# Designing a nanobody against a phospholipase/carboxylesterase/thioesterase domain-containing protein

The target, a phospholipase/carboxylesterase/thioesterase domain-containing protein from Pseudomonadota: MPLAESIVVARPQGHPGQLMLLFHGLGATPNDMLPLGQRLAEAYPHACIVSVRAPDPGDFGFGFQWFSARELDDARRSSRVATALPAFADTVREWRSRTDCGAEETALIGFSQGATMALECARAEPELAARVASIGGRFATLPDEADERTTWYLLHGKDDPVVHYRQTVTAAERLVALGGDVVADVLPFVGHEINDALASLLIERLSSHVPRRTWREALREDTPVGPARG

The starting nanobody, numbered sequentially along its chain: QVQLQESGGGLVQAGGSLRLSCAASGSISGSLIAGWYRQAPGKEREFVAAILDVTNLYYADSVKGRFTISRDNAKNTVYLQMNSLKPEDTAVYYCAVVRMGGRLYEYWGQGTQVTVSS

Predicted complex (target, then binder):
Amino acid sequence: MPLAESIVVARPQGHPGQLMLLFHGLGATPNDMLPLGQRLAEAYPHACIVSVRAPDPGDFGFGFQWFSARELDDARRSSRVATALPAFADTVREWRSRTDCGAEETALIGFSQGATMALECARAEPELAARVASIGGRFATLPDEADERTTWYLLHGKDDPVVHYRQTVTAAERLVALGGDVVADVLPFVGHEINDALASLLIERLSSHVPRRTWREALREDTPVGPARG
Amino acid sequence: QVQLQESGGGLVQAGGSLRLSCAASGSISGSLIAGWYRQAPGKEREFVAAILDVTNLYYADSVKGRFTISRDNAKNTVYLQMNSLKPEDTAVYYCAVVRMGGRLYEYWGQGTQVTVSS
């Protein structure tokens, strides 16, 4: 198989209504996110969907990564994420520029290490993307504030033996306590994976959840409200 | 602690097949990576094949289409089916398991010799 570069899973004709950037886990490639990307393309025919390749060769002789997991502990996770974050944010900016999508039209959707990078990017640079989804991920550093511009979708398999689901519970509790706009789901009988049930639930949450900032706008003025797009 | 023991190596003619097994002394369910590496004389150890996470399979370019990795979690065993063997496949083959549980742990077997004659 050829070495993977970032993959444009779907691009609509004309200006895309949404940009969805998918970030694979440690040692994986953009191909590993294609099943989710294809589901998203079917659900959102006007979205531009990109499976992004992490920049560095994986530690174990295959795939790619944002940072090394060798000898990882809490301090190293934080420092390695901090080192990788500028390149991650630049990648998000590049795709926004190529598609002419603003922050309100941009979602970062990550799995495992890709989820950690997406969460940390949203924490450090909340102006980049309005929606952030973490699947089987965790923060490196729990937030101490929750920006109103960000909606957080936290999904985790309860049986995940690689990243314990408590990481998602702790993150959700912290973000709720800070007044954040958070949707969190822990799925029984799901491991460290994106299975059909998890993909369906993510799509439902992205389609049905009305961000709190949108409710404030609707209540302040007579705004025409169209049917939800699913 | 997980201890790994490879078996199934040996001498085989070019074009032949071998199946390597890697038996683990404890559970390998939940491993981030379960894989095979090899080292030929005078060369550095190289990646051969791996299972990433639950089901994602990766192969080195030199073995794609000829080698198949699989795992049996009930038996705590990782397999490498090697078909259409070439003299260039001659090496000591090592099993590796990588787990994440607060920190990253790498476990390696002692190796099994595979020799492919012309």

All structures and binding effects here are computed estimates, untested by experiment.

## 1. R99Y

The binder's Arg99, in CDR3, has no stable contact with the target. What happens with tyrosine there?

The result is a large predicted loss, with no reliable bound structure. Contacts do not explain it, though arginine may support the loop's shape. The starting design remains the parent, the best design so far.

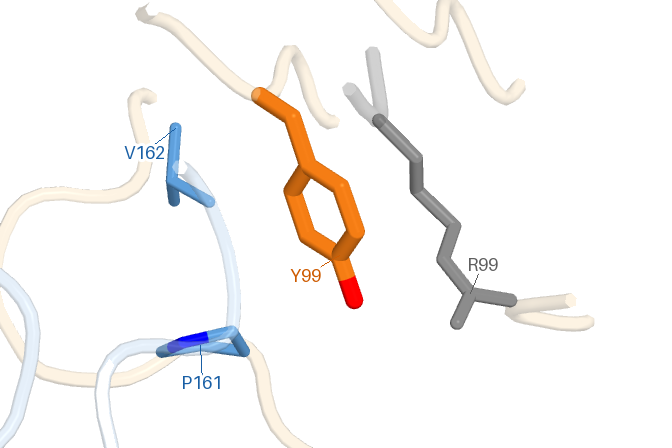
R99Y near target Pro161 and Val162, with the old side chain gray, the new one orange and target residues blue. These views use one predicted model apiece and draw its polar contacts as dashes; only those that persist from model to model count as bonds in the text.

## 2. G30I, Y58F and M100L

In the binder, CDR1's Gly30 grazes target Pro161 and Val162, and Met100 rests on Val162. CDR2's Tyr58 lies against target Ala28, Thr29 and Phe62, hydrogen-bonding to Asp32 and the Thr29 backbone. How do these greasier replacements fare?

Predicted affinity decreases sharply, and the binder's placement becomes uncertain. Phenylalanine lacks tyrosine's hydrogen-bonding hydroxyl, but any of the replacements could be responsible.

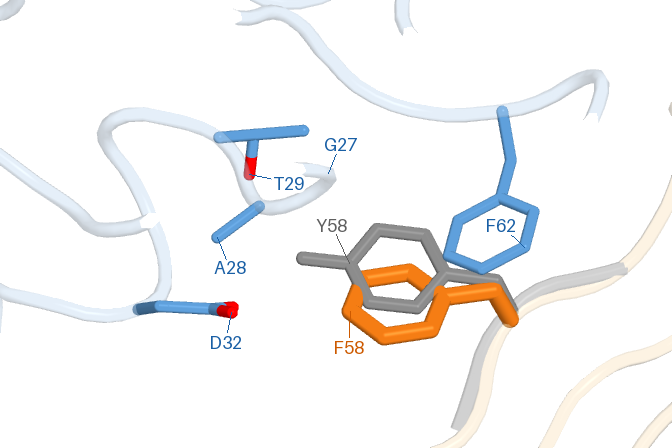
Y58F overlaid on the parent's pose, with target Ala28, Thr29, Asp32 and Phe62.

## 3. M100Y

Can an aromatic ring take over the contact between the binder's Met100 and target Val162?

This candidate is expected to be a much weaker binder, and no dependable complex emerges. A rigid ring may fit less readily than flexible methionine.

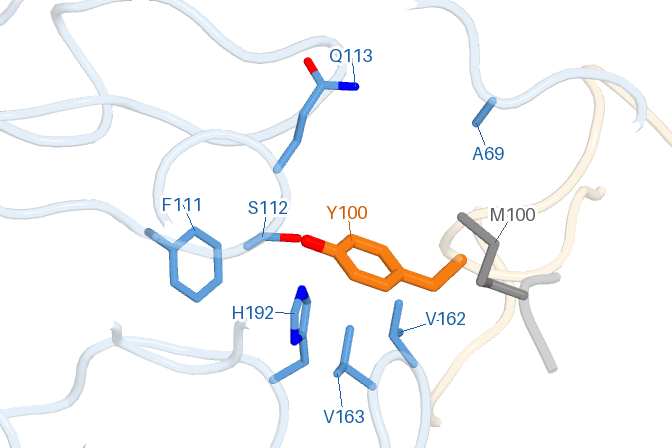
M100Y overlaid on the parent's pose, near target Phe111, Val162 and His192.

## 4. N56Y, V98H and L104M

The binder's Asn56, in CDR2, hydrogen-bonds to target Asp32. In CDR3, Val98 and Leu104 press on target Phe60, and Leu104 also reaches Ala69. What comes of changing them together?

The combination is predicted to impair binding severely, leaving no trustworthy pose. Both polar and hydrophobic contacts may suffer, but the causes cannot be separated.

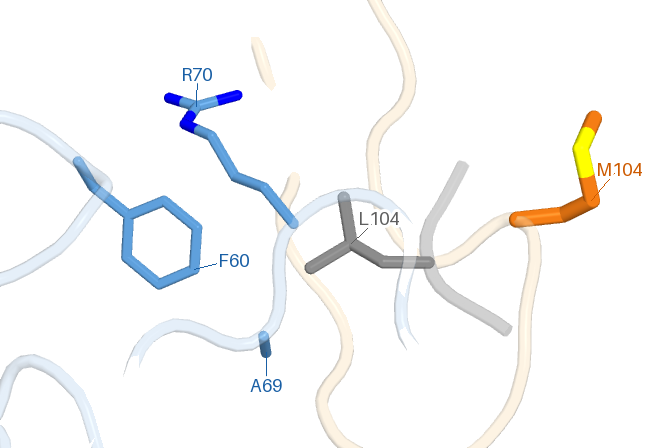
L104M beside target Phe60, Ala69 and Arg70.

## 5. G102D

The binder's Gly102, in CDR3, only brushes target Leu72 and Arg77. Does an acidic side chain matter here?

Predicted affinity increases, and this candidate becomes the parent. Asp102 itself merely skims Leu72, while the binder's Asp53 gains contact with target His192. The benefit may be indirect, through loop shape or attraction to the target's arginines.

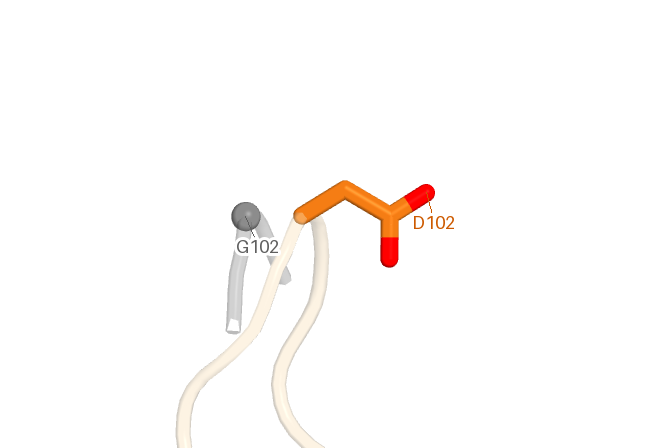
G102D, with no target residue close enough to draw.

## 6. G30I

The binder's Gly30 sits at the edge of target Pro161 and Val162. What does isoleucine do on its own?

It is expected to hurt binding, even though Ile30 settles against Pro161. Its branched side chain may constrain CDR1 at a cost the contact cannot repay.

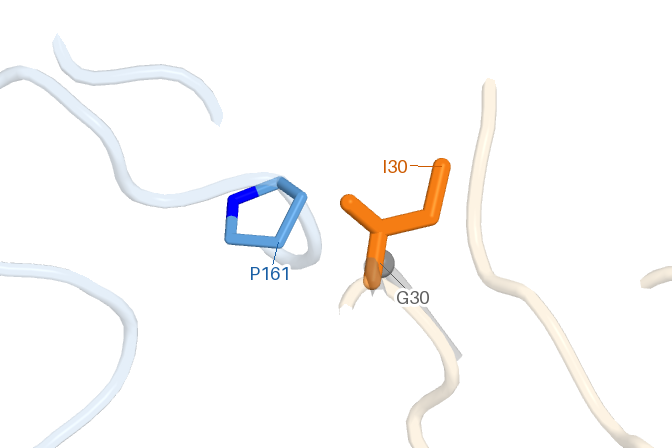
G30I beside target Pro161.

## 7. G30D

How does aspartate fare in place of the binder's Gly30, by the same target residues?

Predicted binding is essentially unchanged, so the parent stays. Asp30 also meets Pro161, which suggests that this contact alone earns little and that a small polar group is easier to accommodate.

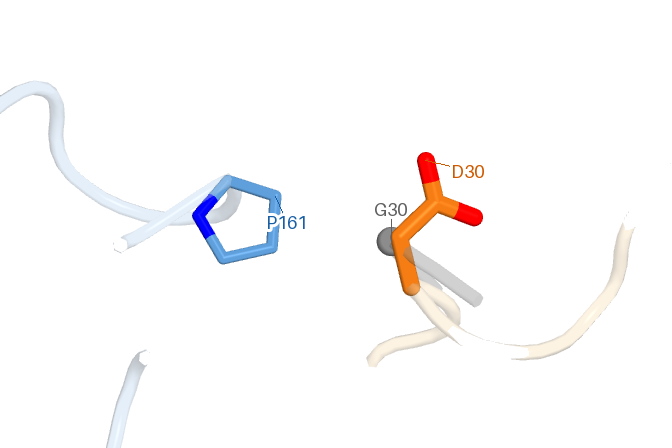
G30D beside target Pro161.

## 8. L52M

The binder's Leu52, in CDR2, nestles against target Gly27, Ala28 and Phe62. Is methionine an equivalent?

The swap brings a predicted loss. Met52 reaches target Leu26 but leaves Ala28, and the binder's Tyr58 loses its hydrogen bond to the Thr29 backbone. The longer chain probably disturbs that neighboring arrangement.

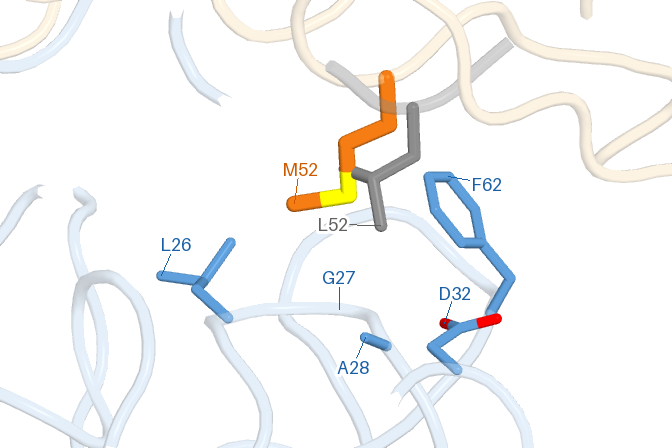
L52M among target Leu26, Gly27, Ala28 and Phe62.

## 9. R103G

The binder's Arg103, in CDR3, makes only glancing contact with target Leu72. What if its side chain goes?

Predicted affinity holds about level, and the parent is retained. Gly103 is just as marginal to Leu72, so the arginine seems to contribute little.

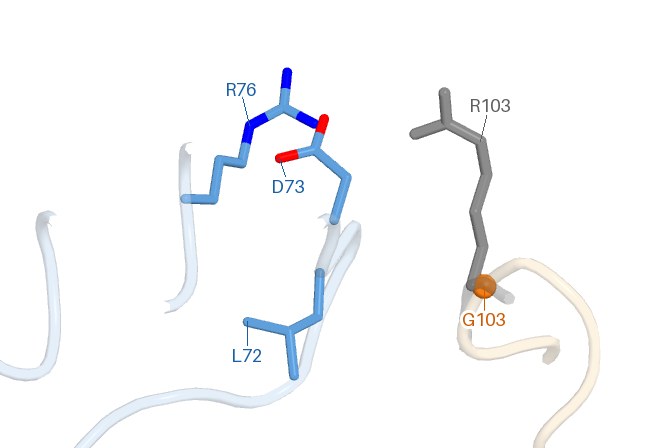
R103G near target Leu72, Asp73 and Arg76.

## 10. I33V, V54G and R103G

In the binder, CDR1's Ile33 leans on target Phe60 and Phe62, CDR2's Val54 grazes His192 and Glu193, and Arg103 skims Leu72. What follows from shrinking them all?

The outcome is a predicted gain, and all three replacements enter the parent. Val33 keeps both phenylalanines, Gly54 has no lasting contact, and Gly103 still skims Leu72. The binder's Leu32 now meets target Phe60 and its Leu104 meets Arg70, while its Asp53 leaves His192 and its Glu106 leaves Phe60.

Less bulk may let the loops settle differently. R103G alone was neutral, but no single replacement can be credited.

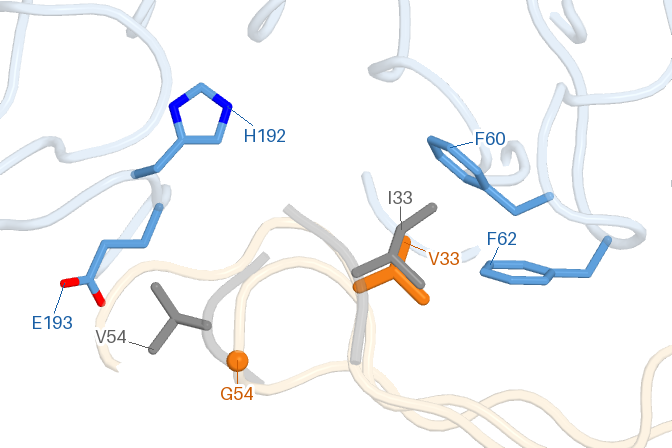
I33V and V54G with target Phe60, Phe62, His192 and Glu193.

## 11. Y59W

The binder's Tyr59, in CDR2, has no persistent target contact. Does a larger ring change anything?

Little changes in predicted binding, and the replacement is not kept. Trp59 likewise stays out of the interface.

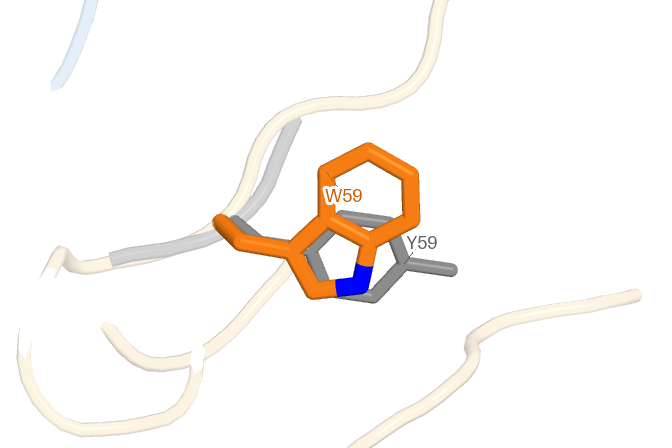
Y59W, with no target residue near enough to show.

## 12. M100Y

The binder's Met100 still rests on target Val162. How does tyrosine fare in the current parent?

Again it is predicted to impair binding, though less drastically. Tyr100 keeps the Val162 contact without adding partners, consistent with this spot suiting a slimmer, flexible chain.

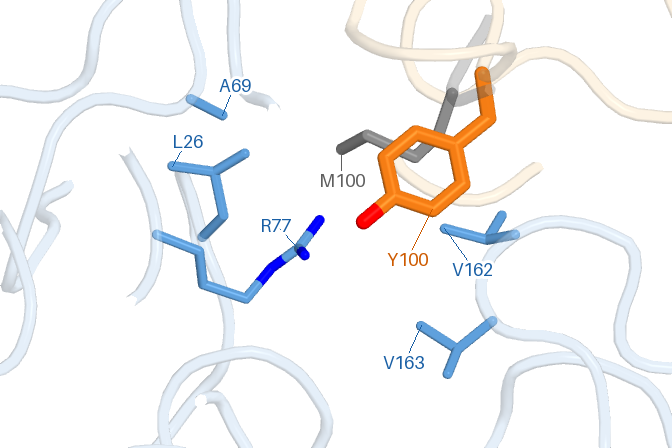
M100Y near target Leu26, Ala69 and Val162.

## 13. L52K

The binder's Leu52 now contacts target Ala28 and Phe62. What does a long, charged side chain do here?

Predicted affinity decreases. Lys52 hydrogen-bonds to the target's Leu26 backbone and touches Gly27, Phe60 and Phe62, but the binder's Tyr58 loses Thr29, hydrogen bond included. As with methionine, the new contacts apparently fail to offset losing Ala28 and unsettling Tyr58.

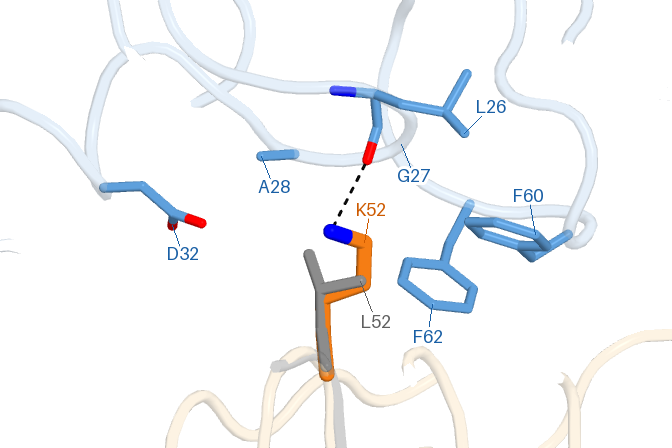
L52K among target Leu26, Gly27, Ala28, Phe60 and Phe62.

## 14. G30D, L32Y and N56S

The binder's Gly30 brushes target Pro161 and Val162, its Leu32 in CDR1 lies on Phe60, and its Asn56 now scarcely reaches target Asp32. How do these replacements work together?

The candidate is expected to be a stronger binder and becomes the parent. Tyr32 contacts target Leu26, Phe60 and Val162 and hydrogen-bonds to the Leu26 backbone. Ser56 hydrogen-bonds to target Asp32, Asp30 meets Pro161, and the binder's Met100 gains Leu26.

Since G30D alone was neutral earlier, Tyr32 and Ser56 are plausible contributors, though neither is tested separately.

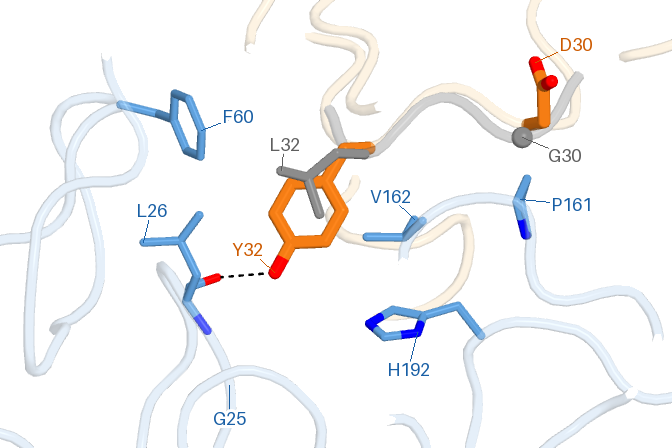
L32Y and G30D with target Leu26, Phe60, Pro161 and Val162.

## What the predictions favor

The best design overall carries G30D, L32Y, I33V, V54G, N56S, G102D and R103G, for a large predicted gain over the start and a confidently modeled interface: QVQLQESGGGLVQAGGSLRLSCAASGSISDSYVAGWYRQAPGKEREFVAAILDGTSLYYADSVKGRFTISRDNAKNTVYLQMNSLKPEDTAVYYCAVVRMGDGLYEYWGQGTQVTVSS

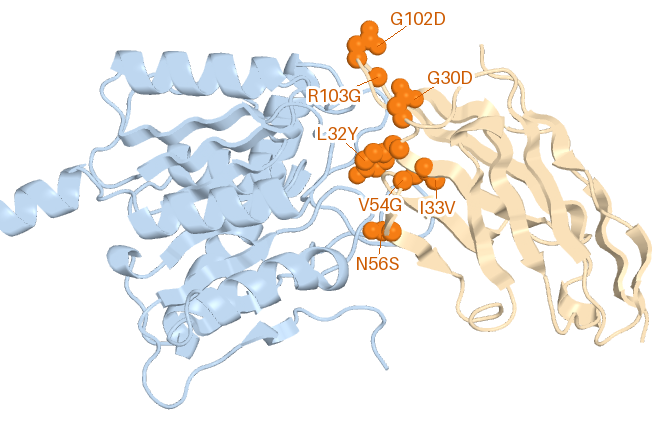
The final complex, with the target pale blue, the binder pale orange and changed side chains as orange spheres.

The predictions favor hydrophobic cover for the target's loop residues Phe60 and Phe62. Binder Tyr32, Val33, Val98 and Leu104 surround Phe60, while Val33, Phe47, Ala50, Leu52 and Tyr58 meet Phe62. Target Leu26 and Val162 suit a ring at binder position 32 and flexible methionine at 100.

Polar anchors surround this core. The binder's Tyr32, Tyr37 and Tyr58 hydrogen-bond to the target backbone at Leu26, Phe60 and Thr29, respectively. Its Ser56 and Tyr58 bond to target Asp32, and its Glu106 forms a salt bridge with Arg70. At the margin, aspartate is favored over glycine at binder position 102.

The predictions argue against long, unbranched chains at binder position 52, isoleucine at 30 and tyrosine at 99 or 100. An added contact appears to be worth little if it unsettles an existing anchor.